The target was a CHRD domain-containing protein from Pseudomonas sp., possibly a single domain of it.

Target sequence: MPMKLTLVRSSLTIAALAALSLTGPVAAQETPADNATHGSHAGKEAMAPQPLGGIKLSAALTGPVETPKGDPDGTGQFAARLNPGHSQLCYTLTSAMIAAPTAAHIHVGKAGEAGPPVLPLQAQTTSETCVAIAKELADKILAEPAGYYVNVHNAEFPGGAIRAQLKKG

Starting minibinder sequence: MKFTKKELKEKILYLAENGLADAFLNFVWEKTGKWPDGDFSETFIEFKASDEYKKAKEEYRKERERKLRAQ

The two are predicted to dock like this:
């Protein structure tokens, strides 16, 4: 009868983490995020709701365009509004037909190239999520969206399961 | 020591469940200029011994404590 340890392991830490992502309503009651001193790493932490507006960005993610090639069946959608004047990116990121996401980013890099991350994202969202972004980075992205890509990592494709270059609209 | 493919996937899932996924991916990029592909056993072992790992674990511990107090 000593199977109690298994129940403790499975209880939960996994389920609790999933629930936390679902509760991302408005700003968390704690606002840890005045540490946006690193523009490229400021993302991921939620910000207070921001004014409407910003310039729309989108990307339709697939696996074969990842470098190295990602999940041949995977798809995803990124939709965002980027406001350099408020140092804010608000977005949704969803995926289908891939193993559970473990991380996501905006990277600098042209199509067909791998590049470093410049902004961490929530790997999947259930509603619009807003994060801090340095104004300089936001301006660079808007000047050349196709020089940046969004991707999603998972355990099957730790280097990236799906990706797409950013575009305005 | 090398991990099997199954073990490597379990390491990625463990990192994600413990708030360490971004720290590991950043560590791999900083050390190699590449994303993890294939057998990243050595880089994972180096990460676990790194200051980046210690810092990320402590940040996760503090965040969990904040959430438990708030919830």
């Amino acid at each position: 009868m000593p199977m109690k340890l298994t129940l403790v392991r499975s209880s939960l830490t996994i389920a609790a983490l999933a629930a936390l992502s679902l509760t991302g309503p408005v700003a968390a009651q704690e606002t840890p995020a005045d540490n946006a001193t690193h523009g490229s790493h400021a993302g991921k932490e939620a910000m207070a709701p921001q004014p409407l507006g910003g310039i729309k960005l989108s990307a339709a993610l697939t696996g074969p365009v990842e470098t190295p090639k990602g999940d041949p069946d995977g798809t995803g959608q990124f939709a965002a509004r980027l406001n350099p004047g408020h140092s804010q990116l608000c977005y949704t990121l969803t995926s289908a037909m891939i193993a559970a996401p473990t991380a996501a980013h905006i990277h600098v890099g042209k199509a067909g190239e791998a590049g470093p991350p410049v902004l961490p994202l929530q790997a999947q969202t259930t509603s619009e999520t807003c994060v801090a972004i340095a104004k300089e980075l936001a301006d660079k992205i808007l000047a050349e969206p196709a020089g940046y890509y969004v991707n999603v990592h998972n355990a099957e494709f730790p280097g990236g399961a799906i990706r797409a270059q950013l575009k305005k609209g | 020591m090398k991990f099997t493919k199954k073990e490597l996937k379990e390491k990625i899932l463990y990192l994600a469940e413990n708030g360490l996924a971004d720290a590991f991916l950043n560590f791999v990029w900083e050390k190699t200029g590449k994303w993890p592909d294939g057998d990243f056993s050595e880089t994972f072992i180096e990460f676990k011994a790194s200051d980046e790992y210690k810092k990320a674990k402590e940040e996760y511990r503090k965040e969990r404590e904040r959430k438990l107090r708030a919830q």

Every structure and binding outcome here came from computation, and none from measurement.

The first variant was E17L/P36L. In the binder, Glu17 of helix 1 had no lasting target contact, while loop residue Pro36 rested on target Pro158 and shared a backbone hydrogen bond with target Gly159. Owing to these swaps, the predicted complex weakened greatly, and the starting design remained the baseline. No reliable binding arrangement emerged. Disruption of the loop seemed the likelier cause, though the swaps were not separated.

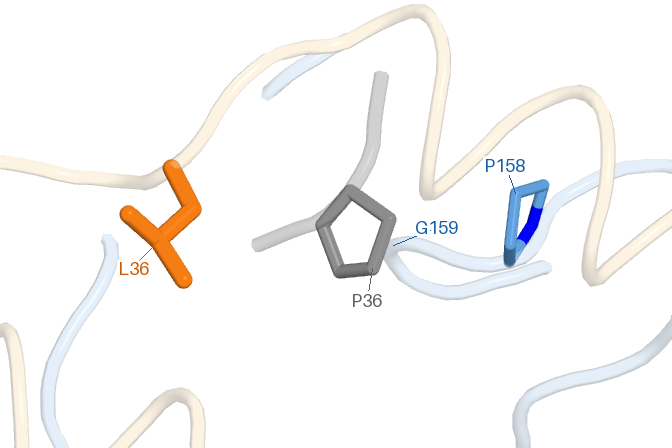
P36L laid onto the earlier pose near target Pro158 and Gly159, with the old side chain gray, the new one orange and target residues blue. Only one of the repeated predictions is pictured each time, with dashes for its possible hydrogen bonds; the description keeps to bonds found in a majority of the models.

E17K/R66K changed binder positions in helices 1 and 4, neither in steady contact with the target. Carrying them, the binder was expected to attach about as firmly, and the baseline stood. The pose shifted, but neither lysine found a partner, suggesting that even a charge reversal at position 17 mattered little.

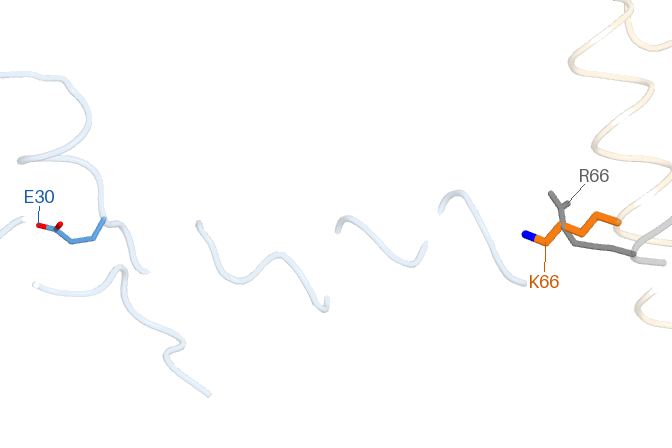
R66K, shown with target Glu30.

D22Y replaced the binder's helix 2 aspartate, which formed a salt bridge with target Lys44 and a hydrogen bond to target His105. The swap was predicted to be highly unfavorable for binding and was dropped. The binder could not be placed with confidence. A bulky, neutral tyrosine probably fitted poorly where a small carboxylate had met two polar partners.

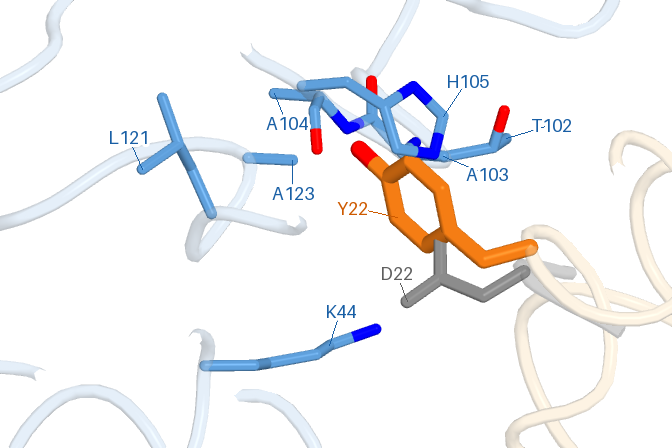
D22Y laid onto the earlier pose, with target Lys44, His105 and neighboring residues.

F27Y/W35M altered binder Phe27, which had no steady contact, and loop residue Trp35, which lay against target His107, Pro116, Pro117 and Gly159 and hydrogen-bonded to the target's Gly115 backbone. With this pair, the modelled complex strengthened greatly, and the variant became the baseline. Tyr27 made no steady contact, and Met35 only grazed target His107, Ala114, Gly115 and Gly159. The pose shifted, and binder Asp22 lost its salt bridge. These contacts did not explain the gain. Flexible methionine may have let the loop settle better, but neither swap was tested alone.

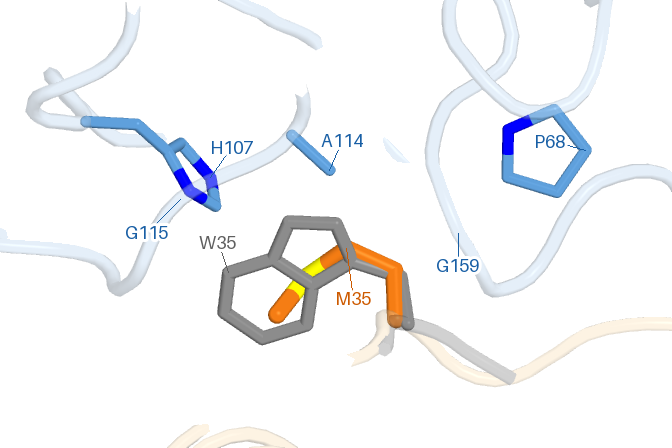
W35M with the old binder laid onto the new pose, near target His107, Ala114, Gly115 and Gly159.

W29V/A70E replaced binder Trp29, which reached from helix 2 across target Ala114, Gly115 and Pro116, and Ala70, which had no partner. Carrying both, the binder was predicted to hold far less firmly, so neither was kept. It took a different pose, with neither new residue steadily engaged. Valine was probably too small to cover a target loop whose exposed glycine backbone suited a flat ring.

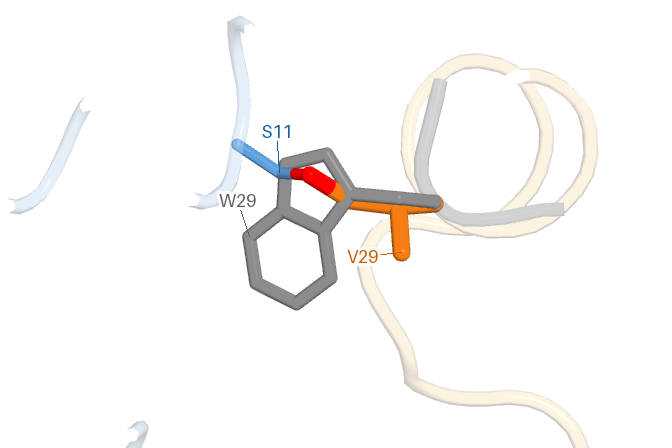
W29V with the old binder laid onto the new pose, shown with target Ser11.

N26D put a charge on a helix 2 residue of the binder that brushed target Pro117. The swap was computed to be roughly neutral for binding and was not retained. Asp26 kept the same faint contact. In the shifted pose, binder Asp22 regained its salt bridge to target Lys44, while binder Glu63 approached the like-charged target Glu45, two effects that may have offset each other.

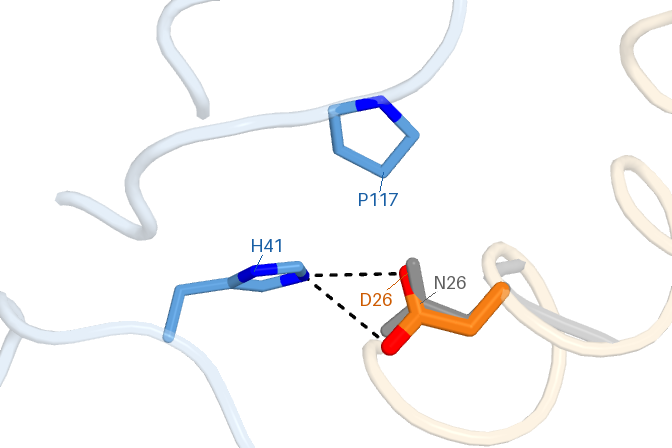
N26D with the old binder laid onto the new pose, alongside target His41 and Pro117.

K9R changed the binder's helix 1 lysine, which leaned on target Ala155 and Glu156 and formed a salt bridge with the latter. After the swap, the predicted complex held about as before, leaving the baseline unchanged. Arg9 kept the packing without the salt bridge, which suggested that this ion pair contributed little.

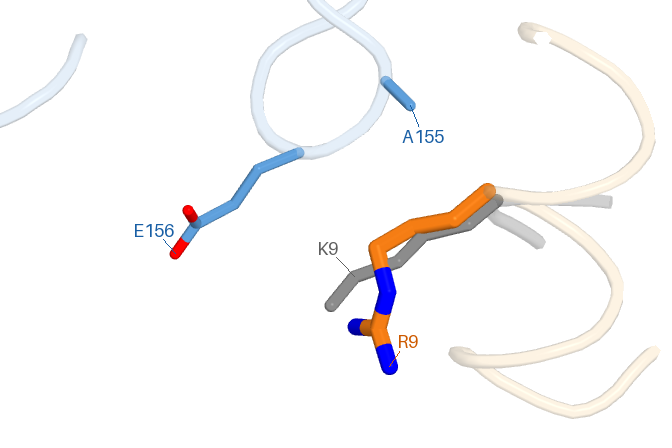
K9R beside target Ala155 and Glu156.

W29F exchanged the binder tryptophan covering target Ala114, Gly115 and Pro116 for a smaller ring. With it, the binder was expected to attach with similar firmness, and tryptophan stayed. Phe29 still covered target Gly115 and Pro116. As the pose shifted, binder Met35 gained packing against target Ala114 and binder Pro36 against target Gly159, while binder Lys9 lost its salt bridge. A single flat ring apparently sufficed.

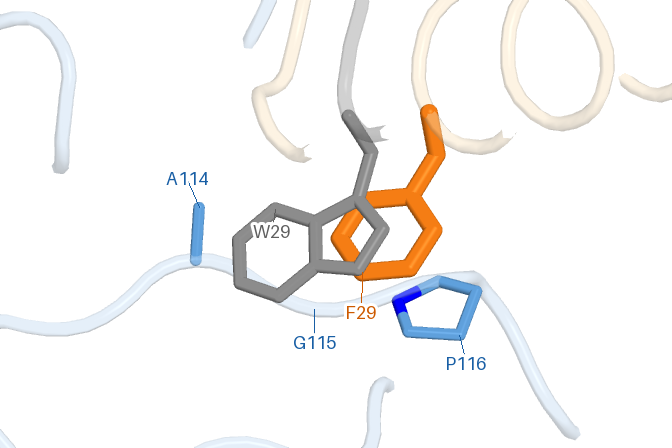
W29F beside target Ala114, Gly115 and Pro116.

L25A/P36N changed binder Leu25, which met target His153 from helix 2, and binder Pro36, the partner of target Pro158 and Gly159. The pair was predicted to be strongly unfavorable for binding and was discarded. In a different pose, Ala25 sat against target Pro117, Val118 and Pro120, and Asn36 had no steady contact. Shrinking one nonpolar side chain and making another polar probably undid the original fit, in unknown shares.

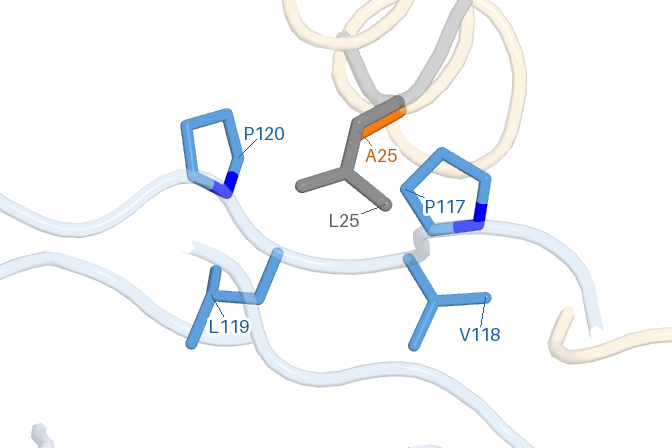
L25A with the old binder laid onto the new pose, near target Pro117, Val118, Leu119 and Pro120.

P36M/D37L replaced adjacent binder loop residues, the proline at target Pro158 and Gly159 and the aspartate against target Pro68. Owing to the pair, the modelled complex weakened sharply, and the baseline stood. Met36 moved to target Thr67, Pro68 and Ala114, and Leu37 had no steady partner. In the shift, binder Asp22, Leu25 and Trp29 gained contacts with target Lys44, His105 and Pro117, respectively. These apparently could not make up for the loop's lost packing and backbone hydrogen bond.

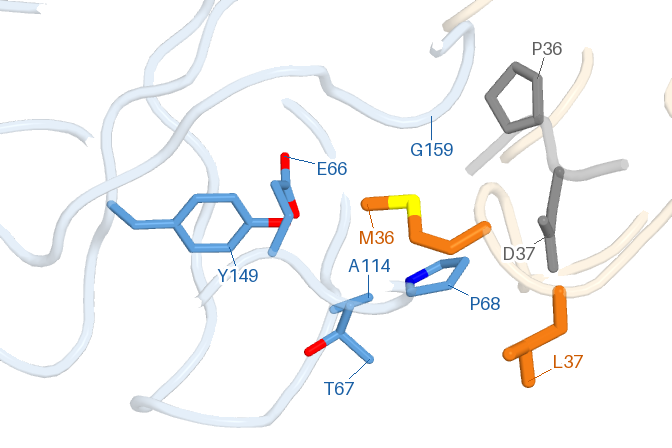
P36M/D37L with the old binder laid onto the new pose, near target Thr67, Pro68, Ala114 and Gly159.

P36R/A70V swapped the same binder proline at target Pro158 and Gly159, along with the unengaged Ala70 in helix 4. Carrying these, the binder was predicted to attach less firmly, and the variant was set aside. Arg36 only skimmed target Pro68, which binder Asp37 no longer packed against, and Val70 stayed unengaged. The shift brought binder Leu25 onto target His105 and binder Trp29 onto target Pro117. Loss of the loop's anchoring again seemed the likely cause.

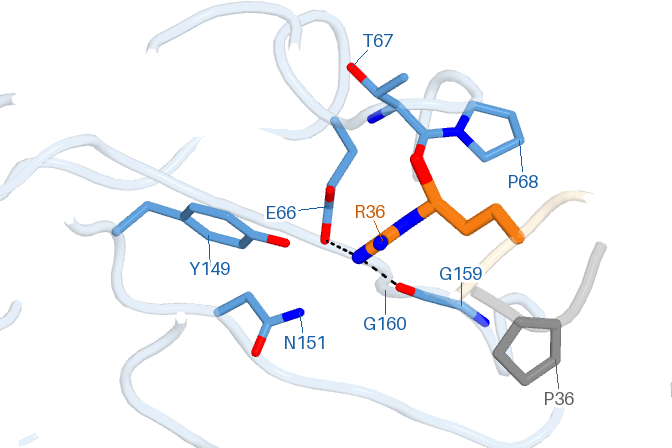
P36R with target Pro68, Gly159 and surrounding residues.

N26E/W29L changed binder Asn26, lightly touching target Pro117, and binder Trp29, spread over target Ala114 to Pro116. The combination was computed to be very unfavorable for binding and was dropped. The binder sat differently, with no lasting contact from either new side chain. Since position 26 had tolerated an acid, losing the aromatic face was the more plausible reason.

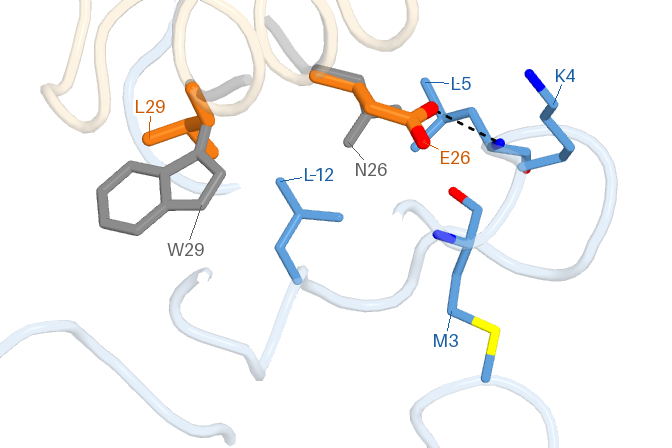
N26E/W29L with the old binder laid onto the new pose, shown with target Met3, Lys4, Leu5 and Leu12.

L25R/W29Y replaced the binder leucine at target His153 and the tryptophan over target Ala114 to Pro116. With these swaps, the predicted complex became far weaker, and neither was carried forward. No dependable pose was found. Tyrosine resembles the tolerated phenylalanine, so the long, charged arginine in a packing position was the stronger suspect, although the added hydroxyl could not be excluded.

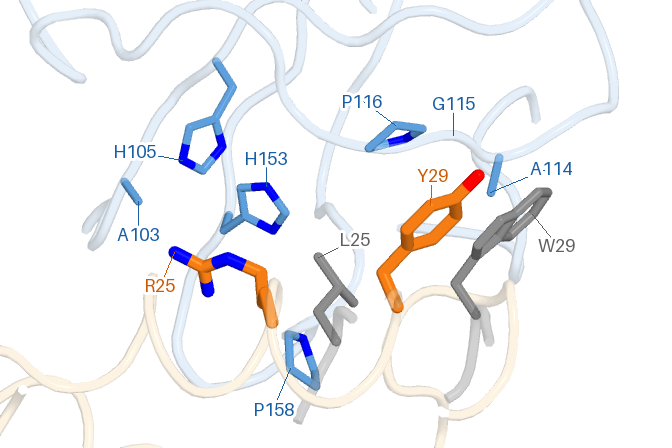
L25R/W29Y with target His105, Ala114, Gly115, Pro116 and His153.

V28Y/D37E enlarged binder Val28, a helix 2 residue without steady contact, and lengthened binder Asp37, which rested on target Pro68. Carrying both, the binder was expected to attach more firmly, and this became the baseline. Tyr28 found no steady partner, Glu37 stayed on target Pro68, and the shifted pose seated binder Met35 against target His107. The longer acid may have eased the loop into place, but an indirect effect of Tyr28 was also possible.

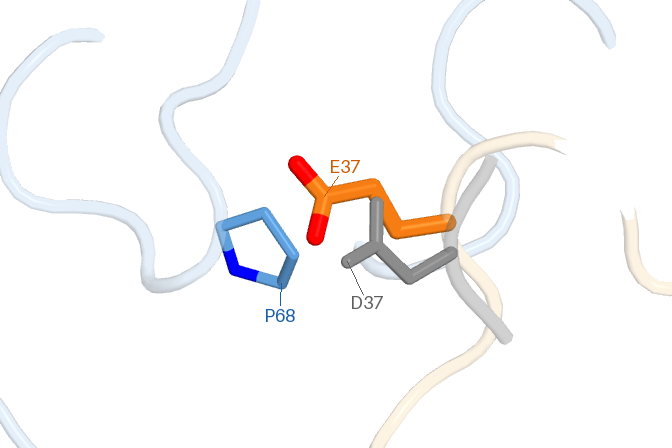
D37E with the old binder laid onto the new pose, beside target Pro68.

P36I/R66Q changed the binder proline at target Pro158 and Gly159, together with the unengaged binder Arg66. The pair was predicted to be about neutral for binding and was not adopted. Despite a shift in pose, Ile36 preserved both the packing and the backbone hydrogen bond, while Gln66 made no steady contact. Those interactions therefore seemed to matter more than proline itself. Isoleucine, branched close to the backbone, may have restrained the loop similarly, at least in this baseline.

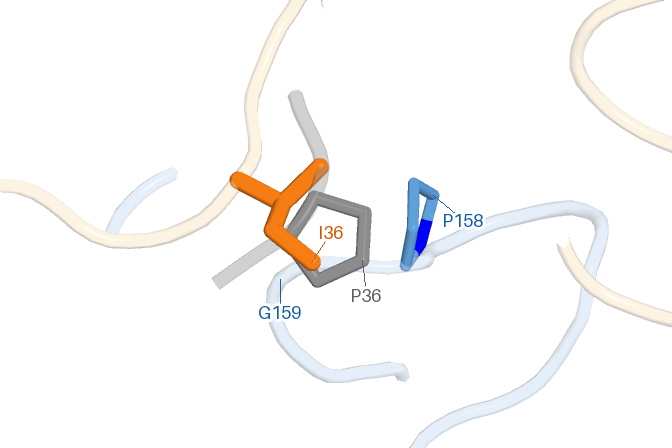
P36I beside target Pro158 and Gly159.

L25I moved the branch point of binder Leu25, which by then touched target Pro117 and His153. Owing to this swap alone, the modelled complex strengthened, and the variant became the baseline. In a shifted pose, Ile25 kept both contacts and added target His105. Its shape probably fitted the surface formed by the proline and two histidine rings more closely.

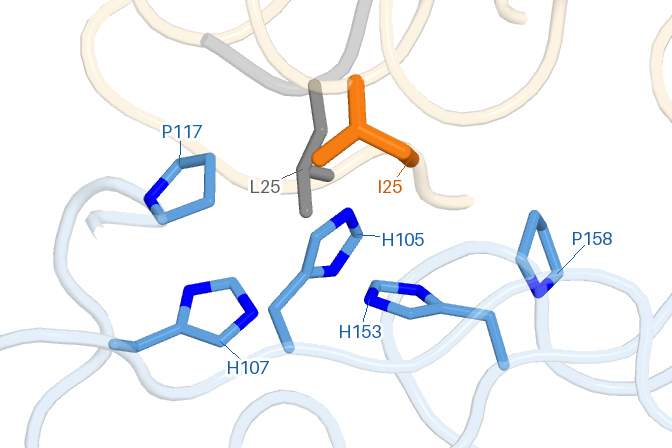
L25I among target His105, His107, Pro117, His153 and Pro158.

D22G/K67R changed binder Asp22, which in this baseline bridged to target Lys44 and hydrogen-bonded to target His105, and binder Lys67, which grazed target Glu45. Carrying the pair, the binder was predicted to hold far less firmly, and the baseline stood. No trustworthy pose emerged. As with tyrosine, loss of the carboxylate was the likely cause, and glycine may also have loosened helix 2, though K67R was not tested separately.

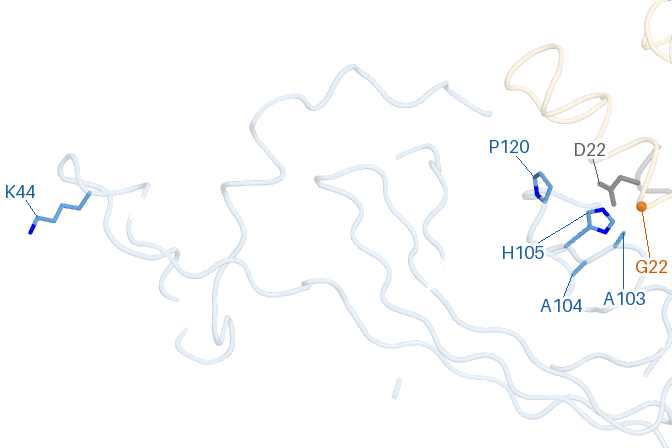
D22G with target Lys44, Ala103, Ala104, His105 and Pro120.

The best design carried L25I/F27Y/V28Y/W35M/D37E. Its interface was modelled with confidence, and its predicted binding was far better than that of the start.

Final sequence: MKFTKKELKEKILYLAENGLADAFINYYWEKTGKMPEGDFSETFIEFKASDEYKKAKEEYRKERERKLRAQ

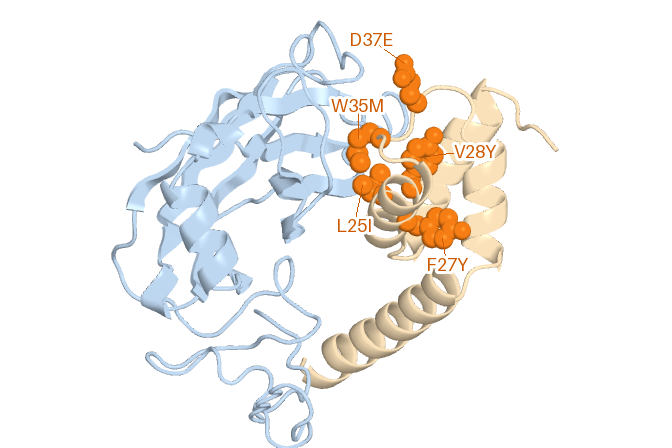
The whole final complex, with the target pale blue, the binder pale orange and side chains that differ from the start as orange spheres.

Overall, the predictions favored three features on binder helix 2: an aspartate at 22 facing target Lys44 and His105, a branched nonpolar residue at 25, preferably isoleucine, against target His105, Pro117 and His153, and tryptophan or phenylalanine at 29 over target Gly115 and Pro116. In the binder loop, they favored proline or isoleucine at 36, resting on target Pro158 with its backbone bonded to target Gly159. Methionine at 35 against target His107 and glutamate at 37 against target Pro68 were also favored, though each arrived with a tyrosine, at 27 and 28 respectively, that may share the credit.

Binder Ile12, Leu13, Ala16 and Phe40 supplied nonpolar packing across target Thr102, Ala155 and Pro158 but were never varied. Binder position 9 accepted lysine or arginine beside target Glu156. The predictions disfavored variants that removed the acid at 22, put alanine or arginine at 25, placed valine or leucine at 29, or drew position 36 away from its backbone hydrogen bond, although most of that evidence came from paired swaps.